# Shaping a minibinder for a ferritin-like protein

The target was a ferritin-like domain-containing protein from Roseobacteraceae.

Target sequence: MKQRAALCDALCHVLGNTCRMARTTKSYEWNVEGPGAEVARQCFREQARELDDIIDPIAKQVLSLGLRPVLDYSDGVVLINPPTAHDIPELSNMVSTLRRGHKQAALSVSAALDVARDADEMPAVGFLGAMITVHRLHRHRLSLLILENR

Starting binder: SREEVYELLFEFGEELTEFDLELDDDDDDDDDDDDDDDDDDELNLEGMELSATYLKLFIKFMKNPDDDEPILEELEEEIEFFEEFRERVKKR

Modelled complex:
Amino acid sequence: MKQRAALCDALCHVLGNTCRMARTTKSYEWNVEGPGAEVARQCFREQARELDDIIDPIAKQVLSLGLRPVLDYSDGVVLINPPTAHDIPELSNMVSTLRRGHKQAALSVSAALDVARDADEMPAVGFLGAMITVHRLHRHRLSLLILENR
Amino acid sequence: SREEVYELLFEFGEELTEFDLELDDDDDDDDDDDDDDDDDDELNLEGMELSATYLKLFIKFMKNPDDDEPILEELEEEIEFFEEFRERVKKR
Repeated sequence: MKQRAALCDALCHVLGNTCRMARTTKSYEWNVEGPGAEVARQCFREQARELDDIIDPIAKQVLSLGLRPVLDYSDGVVLINPPTAHDIPELSNMVSTLRRGHKQAALSVSAALDVARDADEMPAVGFLGAMITVHRLHRHRLSLLILENR
Repeated sequence: SREEVYELLFEFGEELTEFDLELDDDDDDDDDDDDDDDDDDELNLEGMELSATYLKLFIKFMKNPDDDEPILEELEEEIEFFEEFRERVKKR
């Protein structure tokens, strides 16, 4: 039906954004250097793991709607060029990028939540609502990384 | 049973979503440092941790179809904590 297809499309957007955030956070874990890097690396490692844990449950919700989740990893190939020190973002830029990404991801989750509520899919509503809060918690913890340098 | 856990997840998730919306700071911030939070309200963070725990329980439920009883017990404990937490927010 039209409502079910709209929810599946919304959940696939959530799935893609979650995967992208997890990959970006993991890449920053590998590359963070400088003051505060040890604490930041641990934070990035933990947040990437938490995001990875969400992927399968989102895909299972799409399956429960009778549709097939297809995650397209377009441009998943890493092009290897040796970076210089100027190519690696500073910690504050990493934090800003991740905070913006979590805000955008939470917006996509909120859109999916509205669709789920309209379709009366209440298990999805509860799950998506909690995801919004986790994104806010991640944003808060990322802000603490910058404040410690003051 | 799995049906009991599903029903509690429905009810608790709906209550948490409504409660989180009531605590929402509504500062749809720019992408700057605008929601560095004016004081880390301890109640607001505690509410966020409850929702994060709920999500972890939901994920565990979906991954472990044979472990309904431990998940039910943890979920009932989190519901009890939420009820006490909601009462504290009302008193403030």

Every structure here was computed, and every verdict on binding came from scoring a predicted interface, with nothing measured.

## The binder's first helix and long loop

We began with two changes to the binder, Asp24 to Glu and Glu49 to Gln. Asp24 had formed a salt bridge with the target's Arg136, and Glu49 another with its Arg141. The pair was predicted to be neutral, so the starting design remained our reference, the best so far. Neither new residue held a steady contact, which suggested that these bridges contributed little.

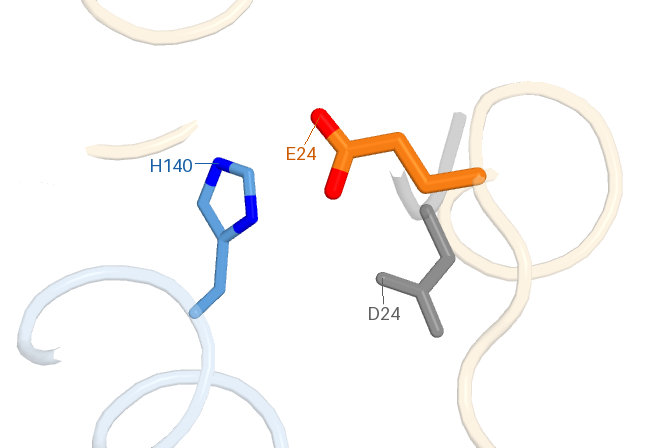
Asp24 to Glu near the target's His140, with the old binder laid onto the new pose, the old side chain gray, the new one orange and target residues blue. Throughout, dashed lines are the polar contacts of just the one model drawn; only those that persist from model to model count as bonds in the text.

Next came Glu14 to Ile and Asp32 to Tyr. Glu14 had only grazed the target's Met122, while Asp32, in the loop, had no lasting partner. The score hardly moved. Ile14 settled against Met122, Tyr32 found nothing to hold, and the binder's Tyr54 lost contact with the target's Gly126, so a small gain may have been offset.

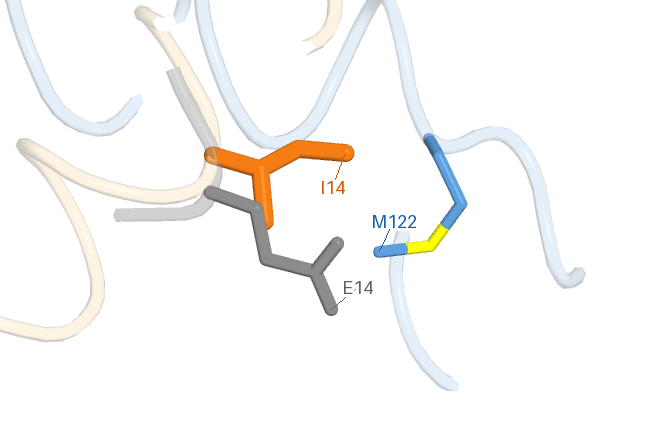
Glu14 to Ile, beside the target's Met122.

Round three took Asp28 to Ala, at a loop position that had just brushed the target's Lys103. This too was predicted to be neutral. The alanine made no steady contact, and so faint an interaction was probably cheap to give up.

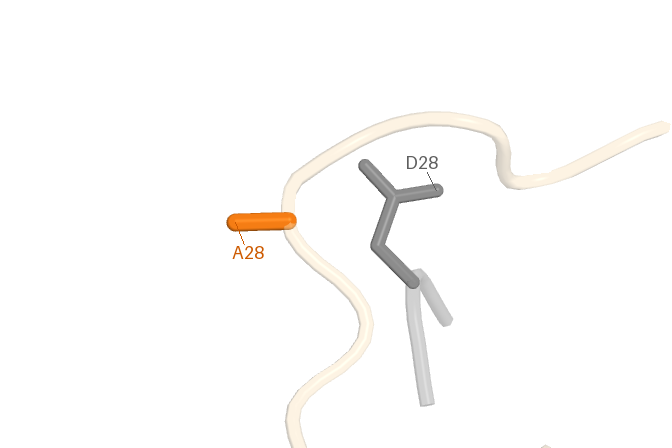
Asp28 to Ala, with the old binder laid onto the new pose and no target residue close enough to draw.

Then we returned to Asp24, the partner of the target's Arg136, with the change Asp24 to Phe. The design came out far ahead in the prediction and became the reference. The ring lay against the target's Thr133 and Arg136, although the binder's Leu45 let go of His140 on the target. An aromatic ring can cover a threonine's methyl group and an arginine's long side chain, and that burial plausibly offered more than either Asp or Glu had.

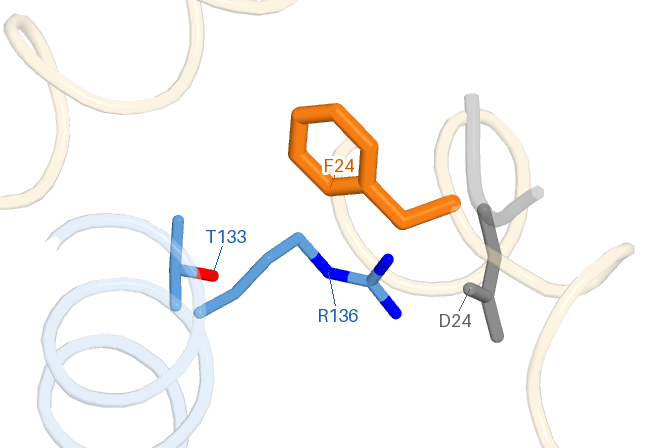
Asp24 to Phe, with the target's Thr133 and Arg136.

## The second helix and its neighbours

Round five shortened two acids, Glu14 to Asp and Glu49 to Asp. The first had been at the fringe of the target's Met122, the second paired with its Arg141. The result was far inferior by the score. The model could not place the binder reliably, leaving no contacts to interpret. Aspartate is less comfortable in a helix than glutamate, which may have mattered at either position.

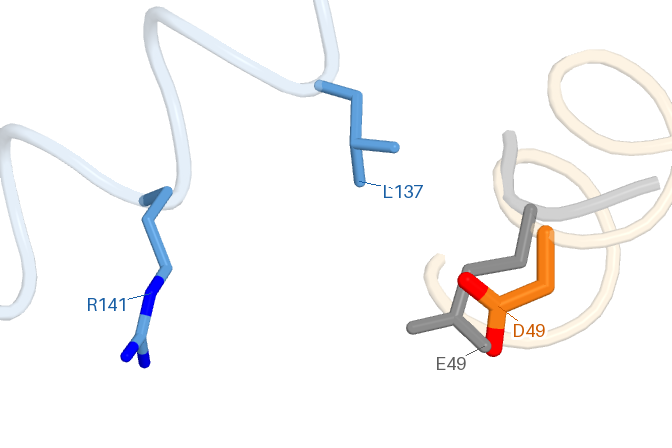
Glu49 to Asp, with the target's Leu137 and Arg141.

The following round combined Asp36 to Asn with Met48 to Lys. In the reference, Asp36 formed salt bridges with the target's Arg99 and Arg139, and Met48 rested against its Thr133, Arg136, Leu137 and His140. These changes were predicted to destabilize the complex severely. The binder adopted a different pose, with Asn36 unengaged and Lys48 against the target's Arg141 and Leu144, bridging to its Glu148. Lost hydrophobic packing, repulsion between Lys48 and Arg141, and the missing loop bridges could all have contributed.

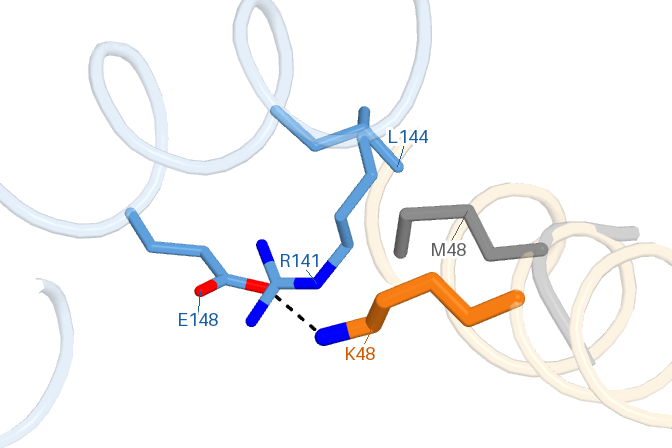
Met48 to Lys, with the target's Arg141, Leu144 and Glu148 and the old binder laid onto the new pose.

Now consider Ile59 to Thr. The isoleucine had nestled among the target's Asp53, Ile54, Pro57 and Phe127. Here the change was predicted to be deleterious. Threonine reached only Pro57. It shares isoleucine's branching near the backbone but is smaller and more polar, and it apparently left this largely hydrophobic site underfilled.

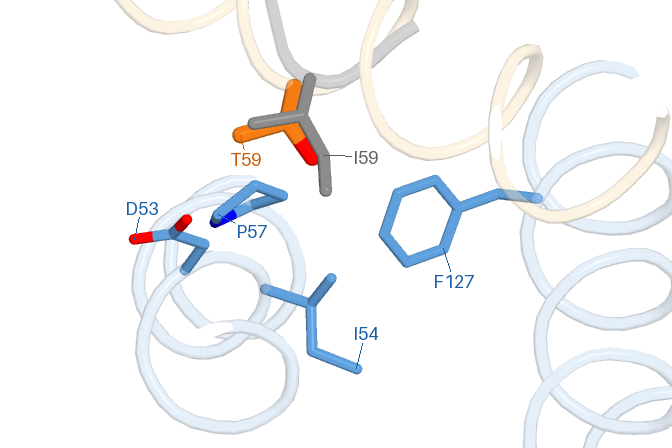
Ile59 to Thr, among the target's Asp53, Ile54, Pro57 and Phe127.

In round eight the changes were Glu49 to Val and Phe58 to Leu. Glu49 had been bridging to the target's Arg141, and Phe58 leaning on its Phe127. This design fell far behind in the prediction. In an altered pose, Val49 had no steady partner and Leu58 met the target's Ala130. Losing the contact between aromatic rings was a plausible cause, though valine's poor fit to helices could also have played a part.

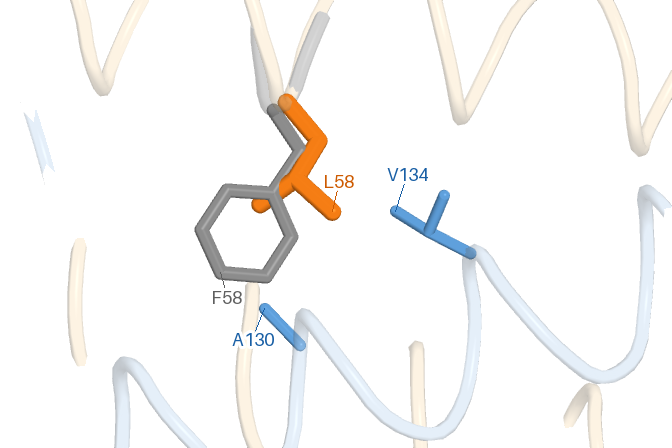
Phe58 to Leu, with the target's Ala130 and Val134 and the old binder laid onto the new pose.

Glu49 to Asp then appeared again, this time with Met62 to Ala. Alongside Glu49's bridge to Arg141, Met62 had lain across the target's Pro57 and Lys60. By the score, the pair was inferior. The pose changed, Asp49 held no contact, and Ala62 kept only Pro57. Both side chains had probably lost useful reach, but their effects could not be separated.

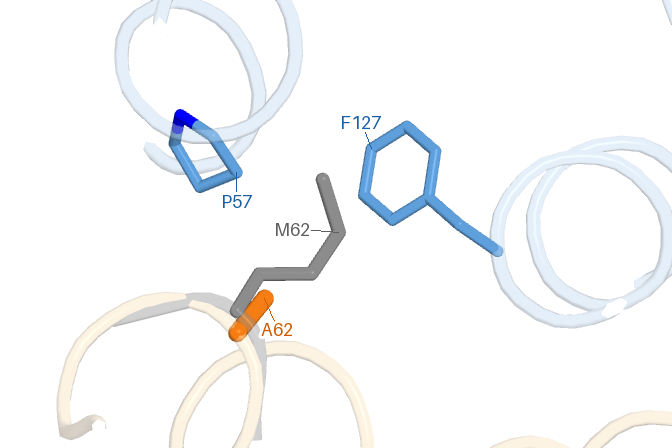
Met62 to Ala, with the target's Pro57 and Phe127 and the old binder laid onto the new pose.

Round ten tried Ile59 to Leu, again at the site formed by the target's Asp53, Ile54, Pro57 and Phe127. It was predicted to be strongly deleterious. No trustworthy placement emerged, so contacts could not explain it. Leucine matches isoleucine in size and greasiness but branches farther out. Taken with the threonine result, that suggested the site was sensitive to shape as well as bulk.

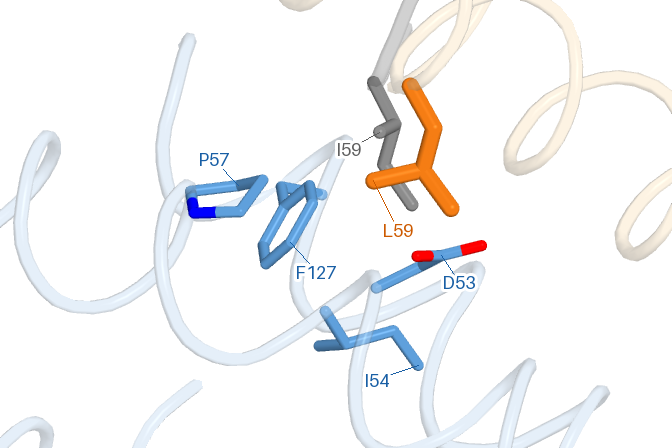
Ile59 to Leu, with the target's Asp53, Ile54, Pro57 and Phe127.

We moved on to Ser1 to Gly and Phe58 to His. Ser1 had no stable contact, whereas Phe58 sat against the target's Phe127. Together they were predicted to stabilize the complex, and both entered the reference. Gly1 stayed free, His58 kept the contact with Phe127, and the binder's Met62 now reached that ring as well. Unlike leucine, histidine preserved a flat aromatic side chain, and its smaller ring may have made room for Met62. Still, neither change was tested alone.

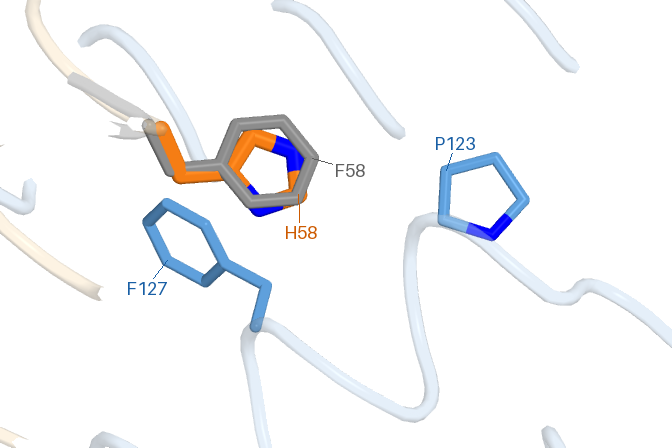
Phe58 to His, with the target's Pro123 and Phe127.

## Along the first helix and into the loop

Round twelve was Glu14 to Val, where the glutamate had skimmed the target's Met122 and Gly126. The prediction was essentially unchanged, and Glu14 stayed. Valine made contact with the target's Met122 and Val125, but as with isoleucine, extra hydrophobic contact here seemed to count for little.

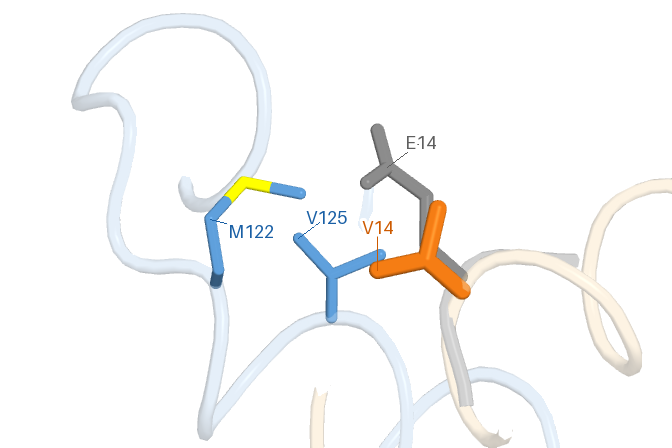
Glu14 to Val, beside the target's Met122 and Val125.

Next we had Phe10 to Thr together with Leu21 to Glu. Phe10 had covered the target's Met122 and Pro123, and Leu21 had scarcely reached its Arg117. The pair proved superior by the score and was carried forward as the reference. Thr10 retained the phenylalanine's partners, while Glu21 formed a salt bridge with Arg117. Giving that arginine an opposite charge was an appealing explanation, though the smaller residue at position 10 may have helped too.

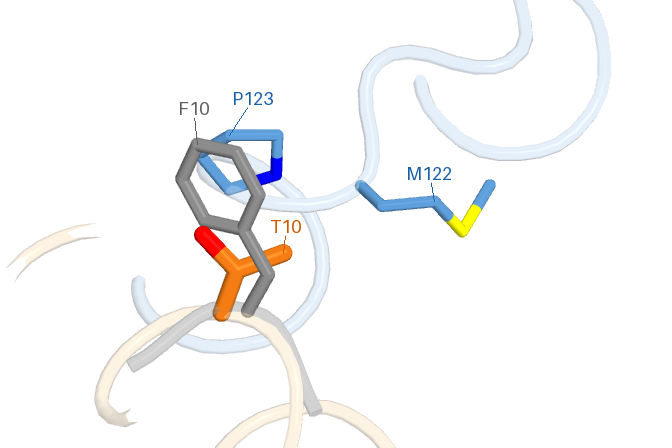
Phe10 to Thr, with the target's Met122 and Pro123.

Back in the loop came Asp34 to Gln and Asp35 to Glu. Asp34 had a glancing contact with the target's Arg99, and Asp35 had no steady partner in this reference. The combination was predicted to be neutral. Neither replacement engaged the target, as one might expect in a highly acidic, probably mobile loop.

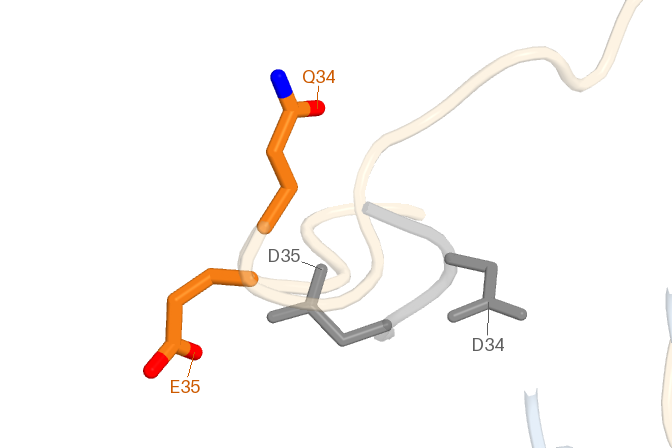
Asp34 to Gln and Asp35 to Glu, with the old binder laid onto the new pose and no target residue near enough to draw.

Round fifteen changed Asp20 to Asn. The aspartate had touched the target's Thr133 and made a hydrogen bond to it. The design came out level with the reference. Asn20 kept that bond, suggesting that it needed no charge. Farther away, the binder's Met62 lost a backbone hydrogen bond with the target's Lys60, and its Lys63 lost a salt bridge to the target's Asp53, at no evident net cost.

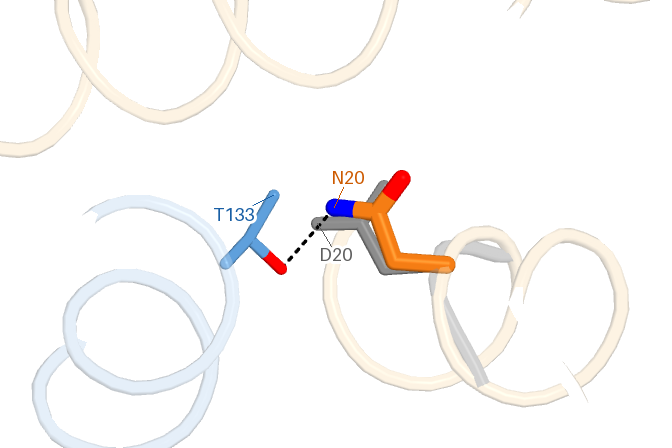
Asp20 to Asn, beside the target's Thr133.

## The third helix and the contacts near the target's arginines

Phe81 to Val concerned the binder's third helix, where the phenylalanine had no steady contact with the target. Its predicted effect was negligible. Valine made no contact either, consistent with a position outside the interface.

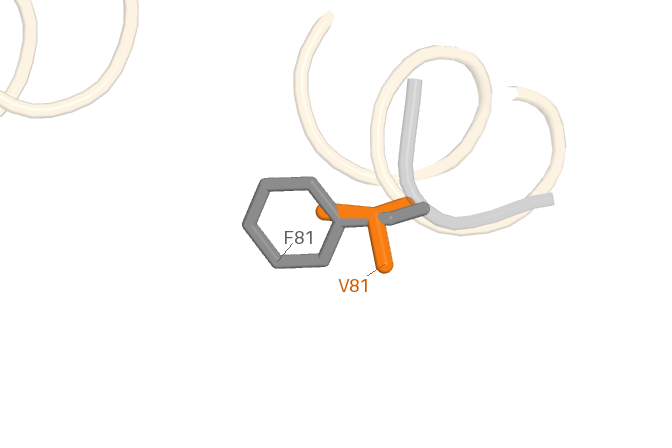
Phe81 to Val, with no target residue close enough to draw.

Then came Glu21 to Lys and Met48 to Ala. Glu21 had paired with the target's Arg117, and Met48 had spanned its Thr133, Arg136 and Leu137. These were predicted to destabilize the complex. Lys21 had no partner, though the binder's Glu18 took over the bridge to Arg117, and Ala48 retained only Leu137. With the bridge replaced, lost methionine packing looked the likelier cause, in keeping with the Lys48 result, but the charge reversal could not be excluded.

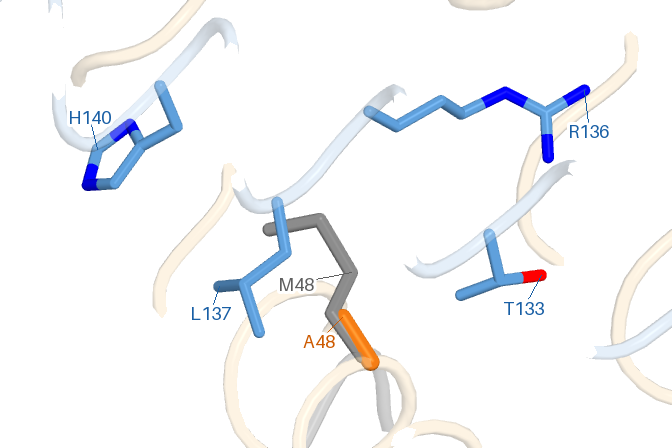
Met48 to Ala, with the target's Thr133, Arg136, Leu137 and His140.

Round eighteen brought Glu14 to Ser and Glu49 to Met. Glu14 had been lying against the target's Met122, and Glu49 was still bridged to its Arg141. The design came out neither ahead nor behind. Ser14 lightly brushed the target's Met122 and Gly126, and Met49 its Leu137 and Arg141. As in the first round, the bridge from position 49 appeared dispensable.

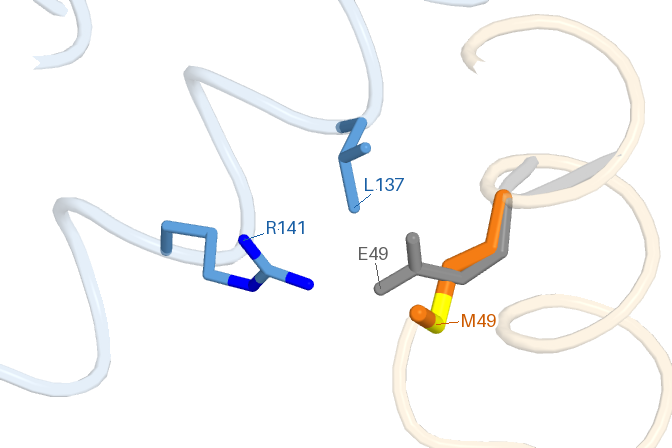
Glu49 to Met, with the target's Leu137 and Arg141.

## The complex as a whole

The best design was the reference from round thirteen, carrying Ser1 to Gly, Phe10 to Thr, Leu21 to Glu, Asp24 to Phe and Phe58 to His. It was far superior to the start by the score, and its interface was predicted with confidence.

Final binder: GREEVYELLTEFGEELTEFDEELFDDDDDDDDDDDDDDDDDELNLEGMELSATYLKLHIKFMKNPDDDEPILEELEEEIEFFEEFRERVKKR

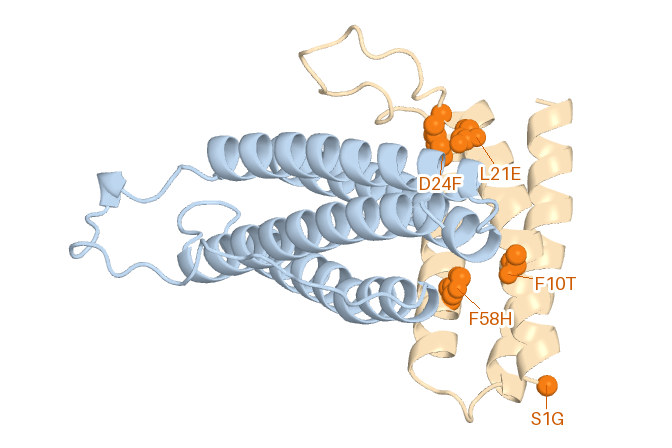
The whole final complex, with the target pale blue, the binder pale orange and the side chains that differ from the start as orange spheres.

So what did this target want? The predictions favored nonpolar coverage of its helical face. Around the target's Thr133, Arg136 and Leu137, that meant an aromatic ring at binder position 24, the largest gain, and probably a long hydrophobic residue such as Met48. Around the target's Ile54, Pro57 and Phe127, they favored isoleucine specifically at binder position 59, with less direct support for a ring at 58 and methionine at 62. The binder's Leu55 and Tyr54 lay between these patches, against the target's Ala130 and its neighbours, but were never varied.

On the binder's first helix, the predictions favored Thr10 on the target's Met122 and Pro123 together with Glu21 facing its Arg117. Either Asp or Asn at position 20 could hydrogen bond to the target's Thr133. Binder position 14 accepted Ile, Val or Ser, position 49 accepted Gln or Met, and loop positions with little contact were forgiving.

The clearest things to avoid, by these predictions, were Thr and Leu at binder position 59. Designs with Lys or Ala at 48, Lys at 21, Asn at 36, Leu at 58, Ala at 62, Asp at 14, or Asp or Val at 49 also came out behind, although each of those changes shared the blame with another.